Researcher: The target is an Mce-associated membrane protein from Pseudonocardia, possibly a single domain of it: MYADFFRVSQDANAAPTARDWTAELRQLARGQALDAAVLDVQNYASLSARVDGRLGQAPAVDPAVPATNDKVSVLDCLDATGVRVLTADGRQLGDQANQSPRYRYRAEVVRDGDRWWVERAIPAPEEPC

The starting binder is an 82-residue minibinder: GIMNKEDKEEMKKEIEEVKKEFEEAFALYEGDEDAEAAKITIFHFISLYLDLNEQTDDEDLVLKALNNLKALKVWFIKKMEQ

Predicted structure:
Amino acid sequence: MYADFFRVSQDANAAPTARDWTAELRQLARGQALDAAVLDVQNYASLSARVDGRLGQAPAVDPAVPATNDKVSVLDCLDATGVRVLTADGRQLGDQANQSPRYRYRAEVVRDGDRWWVERAIPAPEEPC
Amino acid sequence: GIMNKEDKEEMKKEIEEVKKEFEEAFALYEGDEDAEAAKITIFHFISLYLDLNEQTDDEDLVLKALNNLKALKVWFIKKMEQ
Repeated sequence: MYADFFRVSQDANAAPTARDWTAELRQLARGQALDAAVLDVQNYASLSARVDGRLGQAPAVDPAVPATNDKVSVLDCLDATGVRVLTADGRQLGDQANQSPRYRYRAEVVRDGDRWWVERAIPAPEEPC
Repeated sequence: GIMNKEDKEEMKKEIEEVKKEFEEAFALYEGDEDAEAAKITIFHFISLYLDLNEQTDDEDLVLKALNNLKALKVWFIKKMEQ
């Protein structure tokens, strides 16, 4: 569920107008996580841009947050080395100088009935890892 | 249309004005975790919209982006009032 959400979100940002990503994301996420993922895709589409490259990951259950039967907190370390935002004509947007290429990312995965949902997904770009 | 230098400067001012409006809106929800998460994403994209305006003279493209940013502010406020 977390890995599928992150993969689909990256696929969406890599090709924002390729298909109805909101419909696919709605099968994996809800709440803040769904809003954030849809917001990303919509804004990259509005810029006529895409994310080139894939974020590295190192996900683990967050040891600082007690898990319950219905809630698991994920702590991840994303690696943005080589990841770029490109316009349709291949120009890079954004300034990557002086930014840490690896940063923390936190997610909450919740169970509702017999299904699990990514409920929260929050980048922490000021926390290097 | 095609923007000249003066048009691009005016467009930059409009994007920065929307950024200011977002700063005021975020201040109303200081400490709210969902608002703080949205702030990270929204300021990331505002920086990309500003850079787009620097890199292109295509008025229709940048105006579409500006209108999306204004709609995003309306969306944010509605989301926080729920």

Where do they meet?

Modeller: The binder's second and third helices lie against a helical stretch of the target, from Gln32 to Leu47. The second also reaches target Val85 and Leu93 at one end, and Arg120, Ile122 and Pro125 at the other. None of these binders has been made or assayed, so all structures and outcomes are computed.

Researcher: The first step changes binder aspartate 34 to leucine and isoleucine 40 to valine. Would you expect that to help it engage the target?

Modeller: No, predicted engagement seems unaffected, and the starting design remains the lead. Leu34 still touches target Gln32 but cannot form aspartate's salt bridge with Arg120. Val40 keeps the contact with target Pro125. Binder Glu33 also pairs with Arg120, which may cushion the loss.

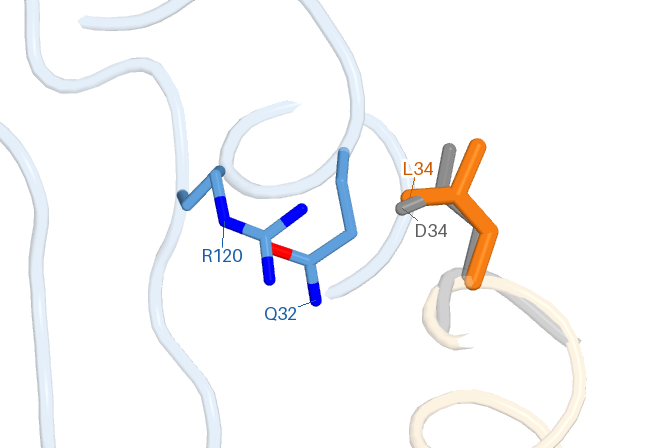
Aspartate 34 to leucine is shown with Gln32 and Arg120, with the old side chain gray, the new one orange and target residues blue. These views use one predicted model apiece and draw its polar contacts as dashes; the text follows the consensus of the predictions, so the two can differ.

Researcher: Does changing histidine 44 to phenylalanine and leucine 72 to aspartate compromise binding?

Modeller: No, it's a predicted improvement, and this becomes the current lead. Binder Phe44 rests against target Tyr44, replacing histidine's hydrogen bond with nonpolar contact. Asp72 gives up leucine's contact with target Leu39 and hydrogen-bonds to Asn43. The trades run in opposite chemical directions, and either could be responsible.

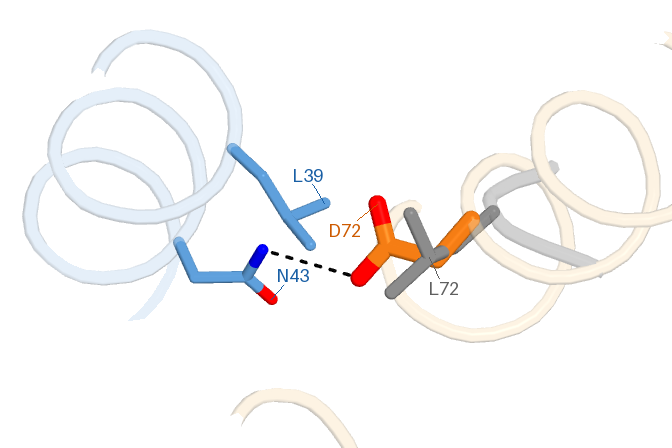
Leucine 72 to aspartate is shown with target Leu39 and Asn43.

Researcher: Tighter or looser binding after leucine 48 to glutamine and aspartate 72 to alanine?

Modeller: Much looser, as modelled. Leu48 sits in a hydrophobic patch made of target Leu47, Val85 and Leu93. Glutamine abandons it to hydrogen-bond with target Asn43, while Ala72 loses its own bond to that residue. Binder Phe44 also slips off target Tyr44. One new polar contact probably cannot repay so much lost packing.

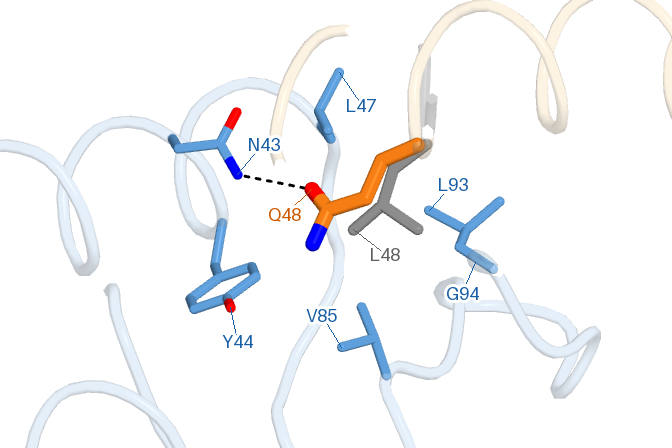
Leucine 48 to glutamine is shown with target Asn43, Tyr44, Leu47, Val85 and Leu93.

Researcher: Is the variant with phenylalanine 44 to isoleucine and lysine 64 to glutamate going to bind worse?

Modeller: Yes, the prediction is worse. Ile44 fails to hold the contact with target Tyr44, perhaps because it lacks the ring's reach and flat face. Lys64 only brushes target Ala45, Ser46 and Ser48, and glutamate loses even that.

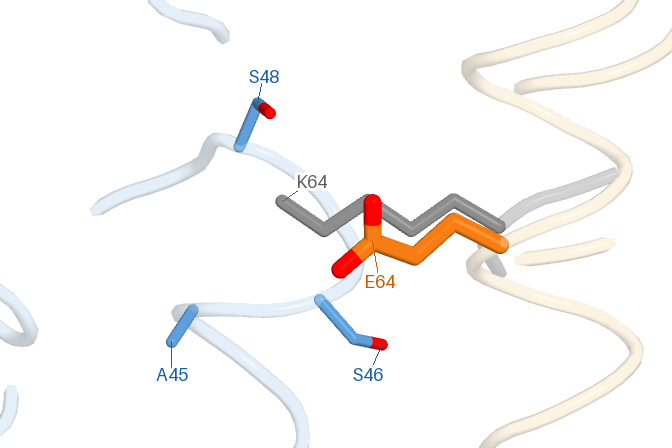
Lysine 64 to glutamate is shown with target Ala45, Ser46 and Ser48.

Researcher: Should leucine 61 to alanine with aspartate 72 to proline help engagement?

Modeller: No, it's expected to hinder it severely. Position 61 is peripheral with either residue. Pro72 touches target Leu39, but both position 72 and binder Asn68 lose their hydrogen bonds to target Asn43. Proline also lacks the backbone NH that a helix relies on, so it may distort the third helix.

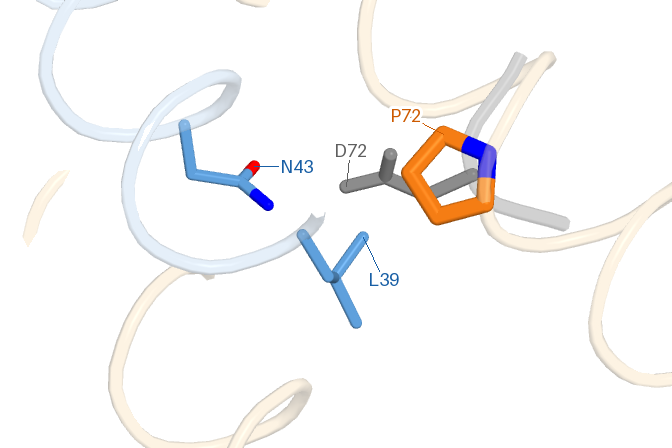
Aspartate 72 to proline is shown with target Leu39 and Asn43.

Researcher: Do alanine 65 to valine and aspartate 72 to asparagine compromise binding relative to the current lead?

Modeller: No, the prediction roughly matches it, and the lead stands. Asn72 preserves the hydrogen bond to target Asn43, suggesting that a negative charge isn't essential there. Val65 settles against target Ser46 and Leu47, where alanine only skims Ser46, without a net gain for the pair.

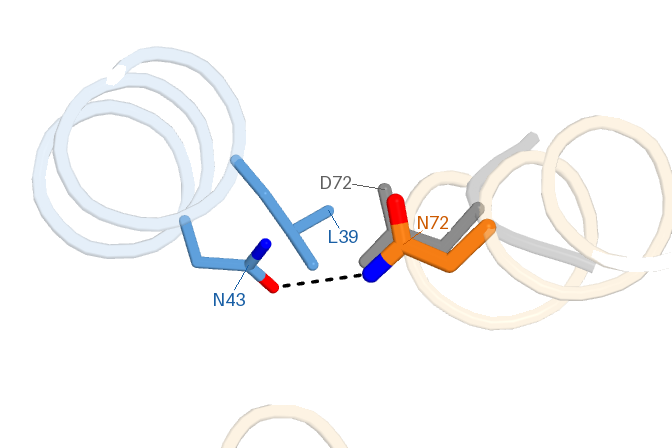
Aspartate 72 to asparagine is shown with target Leu39 and Asn43.

Researcher: Tighter or looser with alanine 37 to valine and aspartate 72 to tyrosine?

Modeller: Looser, by prediction. Val37 keeps alanine's contact with target Ile122. Tyr72 leans on target Leu39 instead of bonding to Asn43. Binder Asn68 loses its bond to Asn43 too, and binder Phe44 parts from target Tyr44. The added bulk may keep the helices from seating properly.

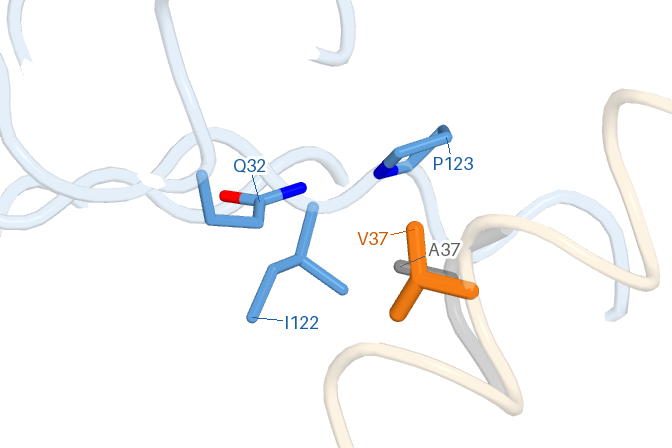
Alanine 37 to valine is shown with target Gln32, Ile122 and Pro123.

Researcher: Will phenylalanine 45 to tyrosine with aspartate 72 to leucine bind worse?

Modeller: Yes, far worse in the model. Phe45 nestles among target Asp40, Asn43, Tyr44 and Leu47. Tyrosine adds a hydrogen bond to Asp40 but loses Leu47, so accommodating the hydroxyl may shift the ring. Leu72 meanwhile exchanges the Asn43 bond for contact with target Leu39, so the damage could come from both.

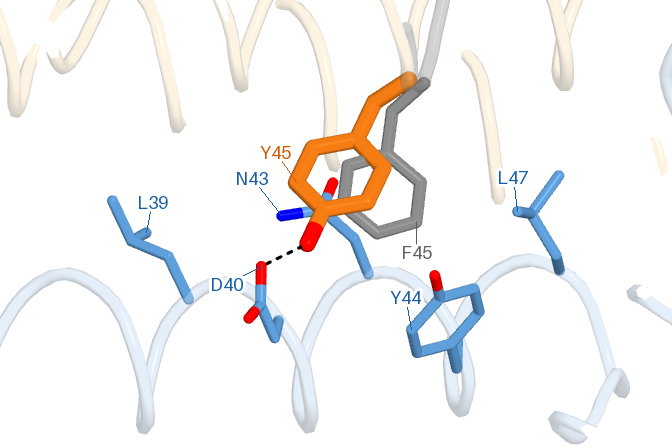
Phenylalanine 45 to tyrosine is shown with target Leu39, Asp40, Asn43, Tyr44 and Leu47.

Researcher: Would you expect phenylalanine 45 to glutamate and leucine 52 to arginine to help?

Modeller: No, they should greatly hinder engagement. Glu45 hydrogen-bonds to target Asn43, but leaves Tyr44 and Leu47 and brings a negative charge close to Asp40, where repulsion is likely. Arg52 retains leucine's contacts with target Leu47 and Leu93 and adds Thr87, though it carries a charge into a greasy area.

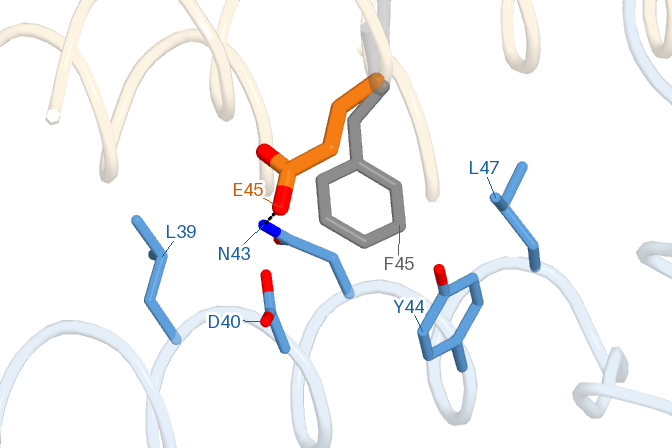
Phenylalanine 45 to glutamate is shown with target Leu39, Asp40, Asn43, Tyr44 and Leu47.

Researcher: Does aspartate 34 to asparagine with lysine 64 to histidine compromise binding?

Modeller: Yes, it's predicted to. Asn34 stays against target Gln32, but its salt bridge with Arg120 becomes a hydrogen bond. His64 makes firmer contact with target Ser46. Since Leu34 drops that bridge in the first step without an evident penalty, these contacts don't readily explain the decline.

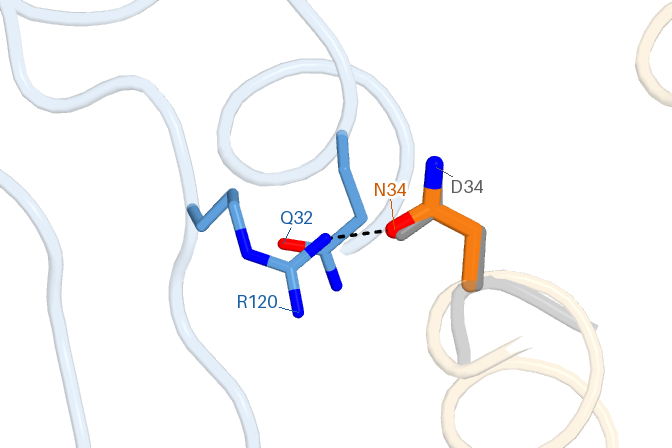
Aspartate 34 to asparagine is shown with target Gln32 and Arg120.

Researcher: Tighter or looser after phenylalanine 45 to glutamine and leucine 48 to isoleucine?

Modeller: The computed binding is far looser. Gln45 hydrogen-bonds to target Asp40 but surrenders the ring's packing. Ile48 keeps target Val85 and Leu93 and loses Leu47. Neither position now covers Leu47, which may matter more than the small contacts gained elsewhere.

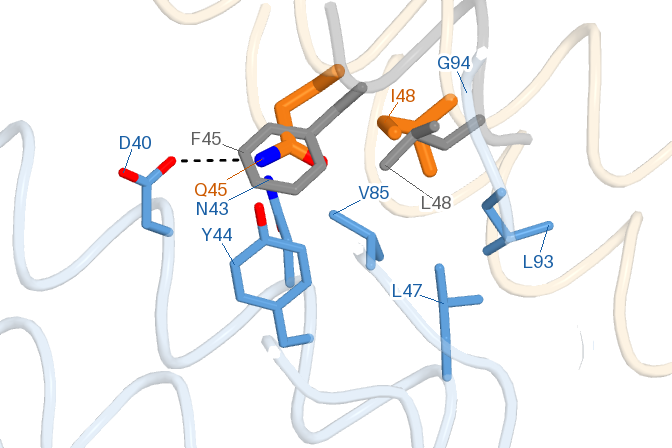
Phenylalanine 45 to glutamine and leucine 48 to isoleucine are shown with target Asp40, Asn43, Tyr44, Leu47, Val85 and Leu93.

Researcher: Is the variant with tyrosine 49 to asparagine and asparagine 68 to threonine going to bind worse?

Modeller: No, it's predicted to bind better, and it becomes the current lead. Tyr49 hydrogen-bonds to target Asn43 and lies against Leu47, whereas Asn49 only grazes Leu47. Thr68 touches target Asn43 and Ser46 without asparagine's hydrogen bond. Those losses don't explain a gain, but binder Ala65 now meets target Leu47, so removing the large tyrosine may let the third helix settle closer.

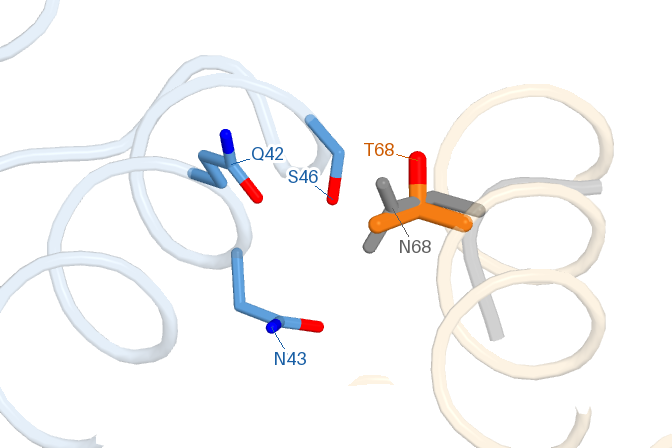
Asparagine 68 to threonine is shown with target Gln42, Asn43 and Ser46.

Researcher: Should leucine 48 to valine and leucine 61 to glutamine help engagement?

Modeller: No, they should hinder it. The shorter Val48 keeps target Leu47 and Leu93 but no longer reaches Val85, although binder Phe44 picks up that contact. Gln61 stays at the fringe, as leucine does. An underfilled hydrophobic patch is the likelier cause.

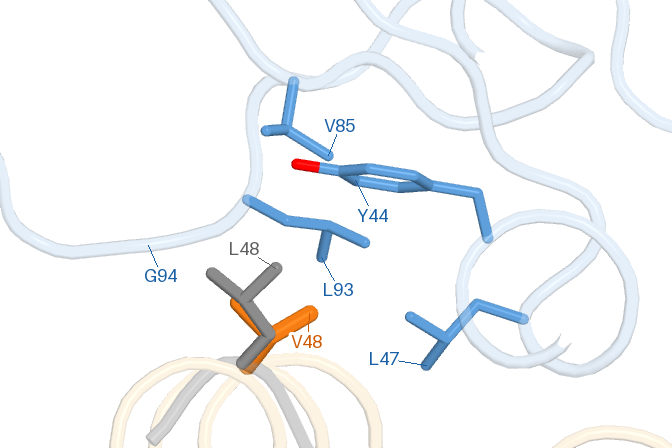
Leucine 48 to valine is shown with target Tyr44, Leu47, Val85 and Leu93.

Researcher: Do alanine 37 to serine and alanine 65 to glycine compromise binding?

Modeller: No, the modelled binding is about level, so the lead is unchanged. Ser37 keeps target Ile122 and adds a hydrogen bond to Gln32. Gly65, with no methyl group, has only a faint contact with target Leu47. The effects may cancel, or both may be small.

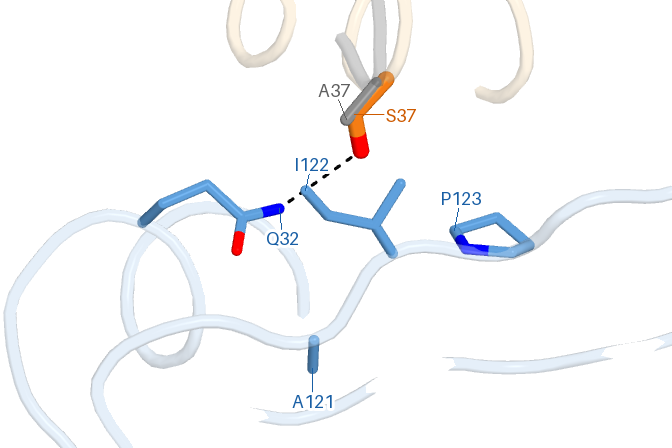
Alanine 37 to serine is shown with target Gln32, Ala121, Ile122 and Pro123.

Researcher: Tighter or looser with threonine 41 to arginine and leucine 61 to arginine?

Modeller: Looser, the prediction says. Arg41 keeps threonine's contact with target Leu39, reaches Ala36 and forms a salt bridge with Asp40, while Arg61 remains marginal. However, binder Asp34 loses its contact with target Gln32, and binder Asp51 its contact with Leu93. Fitting in a long side chain may disturb both ends of the helix.

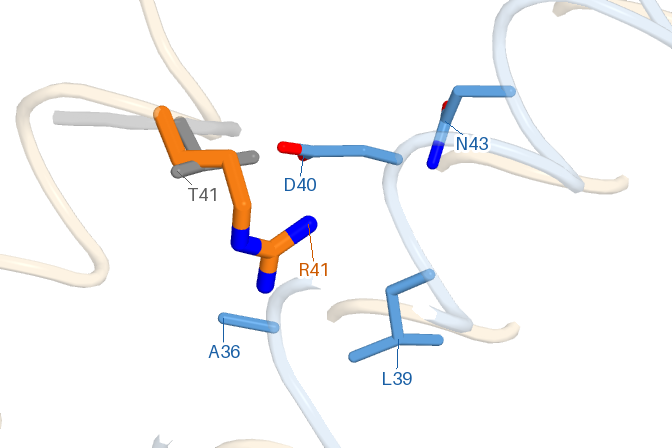
Threonine 41 to arginine is shown with target Ala36, Leu39, Asp40 and Asn43.

Researcher: Will phenylalanine 44 to tyrosine with aspartate 72 to asparagine bind worse?

Modeller: Yes, worse as computed. The new tyrosine stays against target Tyr44 and adds a hydrogen bond to it, but binder Leu48 loses target Val85. Asn72 keeps aspartate's contacts with target Leu39 and Asn43. Because Asn72 appears tolerated on an earlier lead, suspicion falls on the added hydroxyl, without proof.

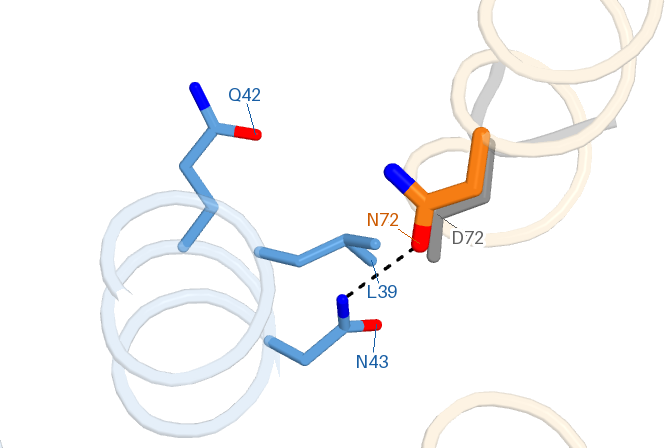
Aspartate 72 to asparagine is shown with target Leu39, Gln42 and Asn43.

Researcher: Would you expect phenylalanine 43 to leucine and threonine 68 to asparagine to help?

Modeller: Yes, they should help, and this becomes the current lead. The restored Asn68 hydrogen-bonds to target Asn43 and Ser46, which threonine only touches. An amide suits these neighbours because it can both donate and accept hydrogen bonds. Binder position 43 has no lasting target contact with either residue, though it could contribute through the binder's fold.

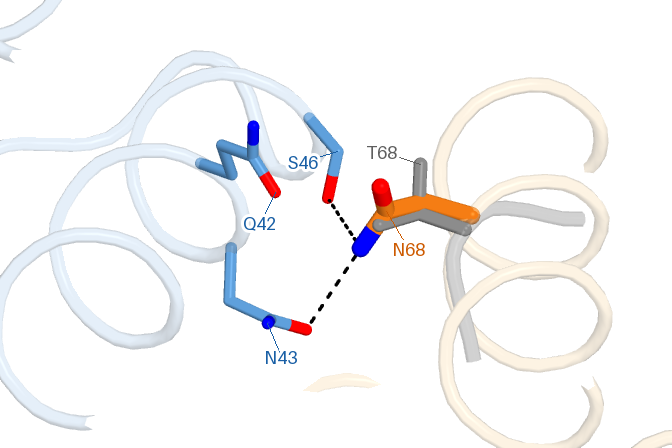
Threonine 68 to asparagine is shown with target Gln42, Asn43 and Ser46.

Researcher: Do glutamate 33 to phenylalanine and tryptophan 75 to leucine compromise binding?

Modeller: Yes, the predicted loss is large. Phe33 cannot form glutamate's salt bridge and hardly meets target Arg120. Leu75 loses the contact that tryptophan's broad ring makes with target Asp35. Each helix gives up a hold on the target, and their shares can't be separated.

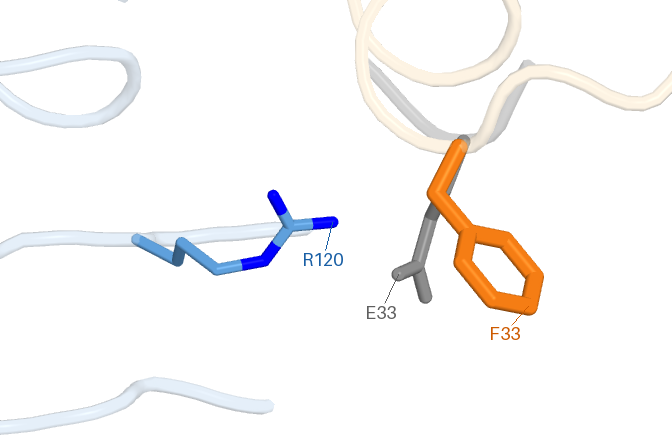
Glutamate 33 to phenylalanine is shown with target Arg120.

Researcher: Tighter or looser after phenylalanine 45 to histidine and asparagine 68 to serine?

Modeller: Much looser, by prediction. His45 touches target Asn43 and Tyr44 and hydrogen-bonds to Asp40, but loses Leu47, as every replacement tried there does. The shorter Ser68 keeps the bond to target Ser46 and loses the one to Asn43.

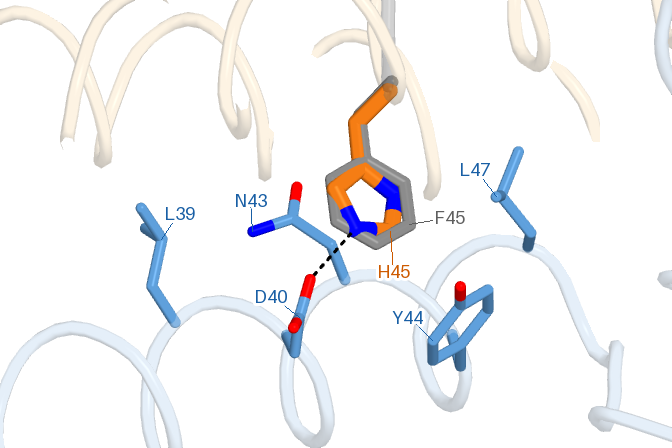
Phenylalanine 45 to histidine is shown with target Leu39, Asp40, Asn43, Tyr44 and Leu47.

Researcher: Which design comes out best overall?

Modeller: The lead that gains Leu43 and recovers Asn68: GIMNKEDKEEMKKEIEEVKKEFEEAFALYEGDEDAEAAKITILFFISLNLDLNEQTDDEDLVLKALNNLKADKVWFIKKMEQ

It differs from the start by phenylalanine 43 to leucine, histidine 44 to phenylalanine, tyrosine 49 to asparagine and leucine 72 to aspartate. Its predicted binding is far better, and its interface is modelled with confidence.

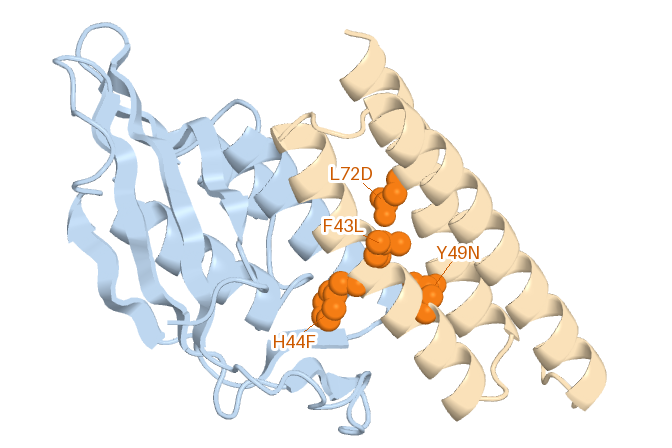
The whole final complex is shown with the target pale blue, the binder pale orange and side chains that differ from the start as orange spheres.

Researcher: So what does this target want from a binder?

Modeller: With the caution that the edits all come in pairs, the predictions favor a nonpolar centre: binder Phe44 against target Tyr44, Phe45 reaching Leu47, and Leu48 and Leu52 covering the patch around Leu47 and Leu93. Beside it, they favor compact hydrogen-bonding side chains, Asn68 and Asp72, facing target Asn43 and Ser46, possibly helped by a smaller residue at binder position 49. At the edges, the best design keeps Glu33 and Asp34 paired with target Arg120, and Trp75 and Lys79 against target Asp35.

They disfavor polar replacements at binder position 45, shorter, beta-branched or polar ones at 48, and proline or bulky residues at 72. A new hydrogen bond or salt bridge to target Asp40 never accompanies a predicted gain here, so it is a poor reason to disturb the existing packing.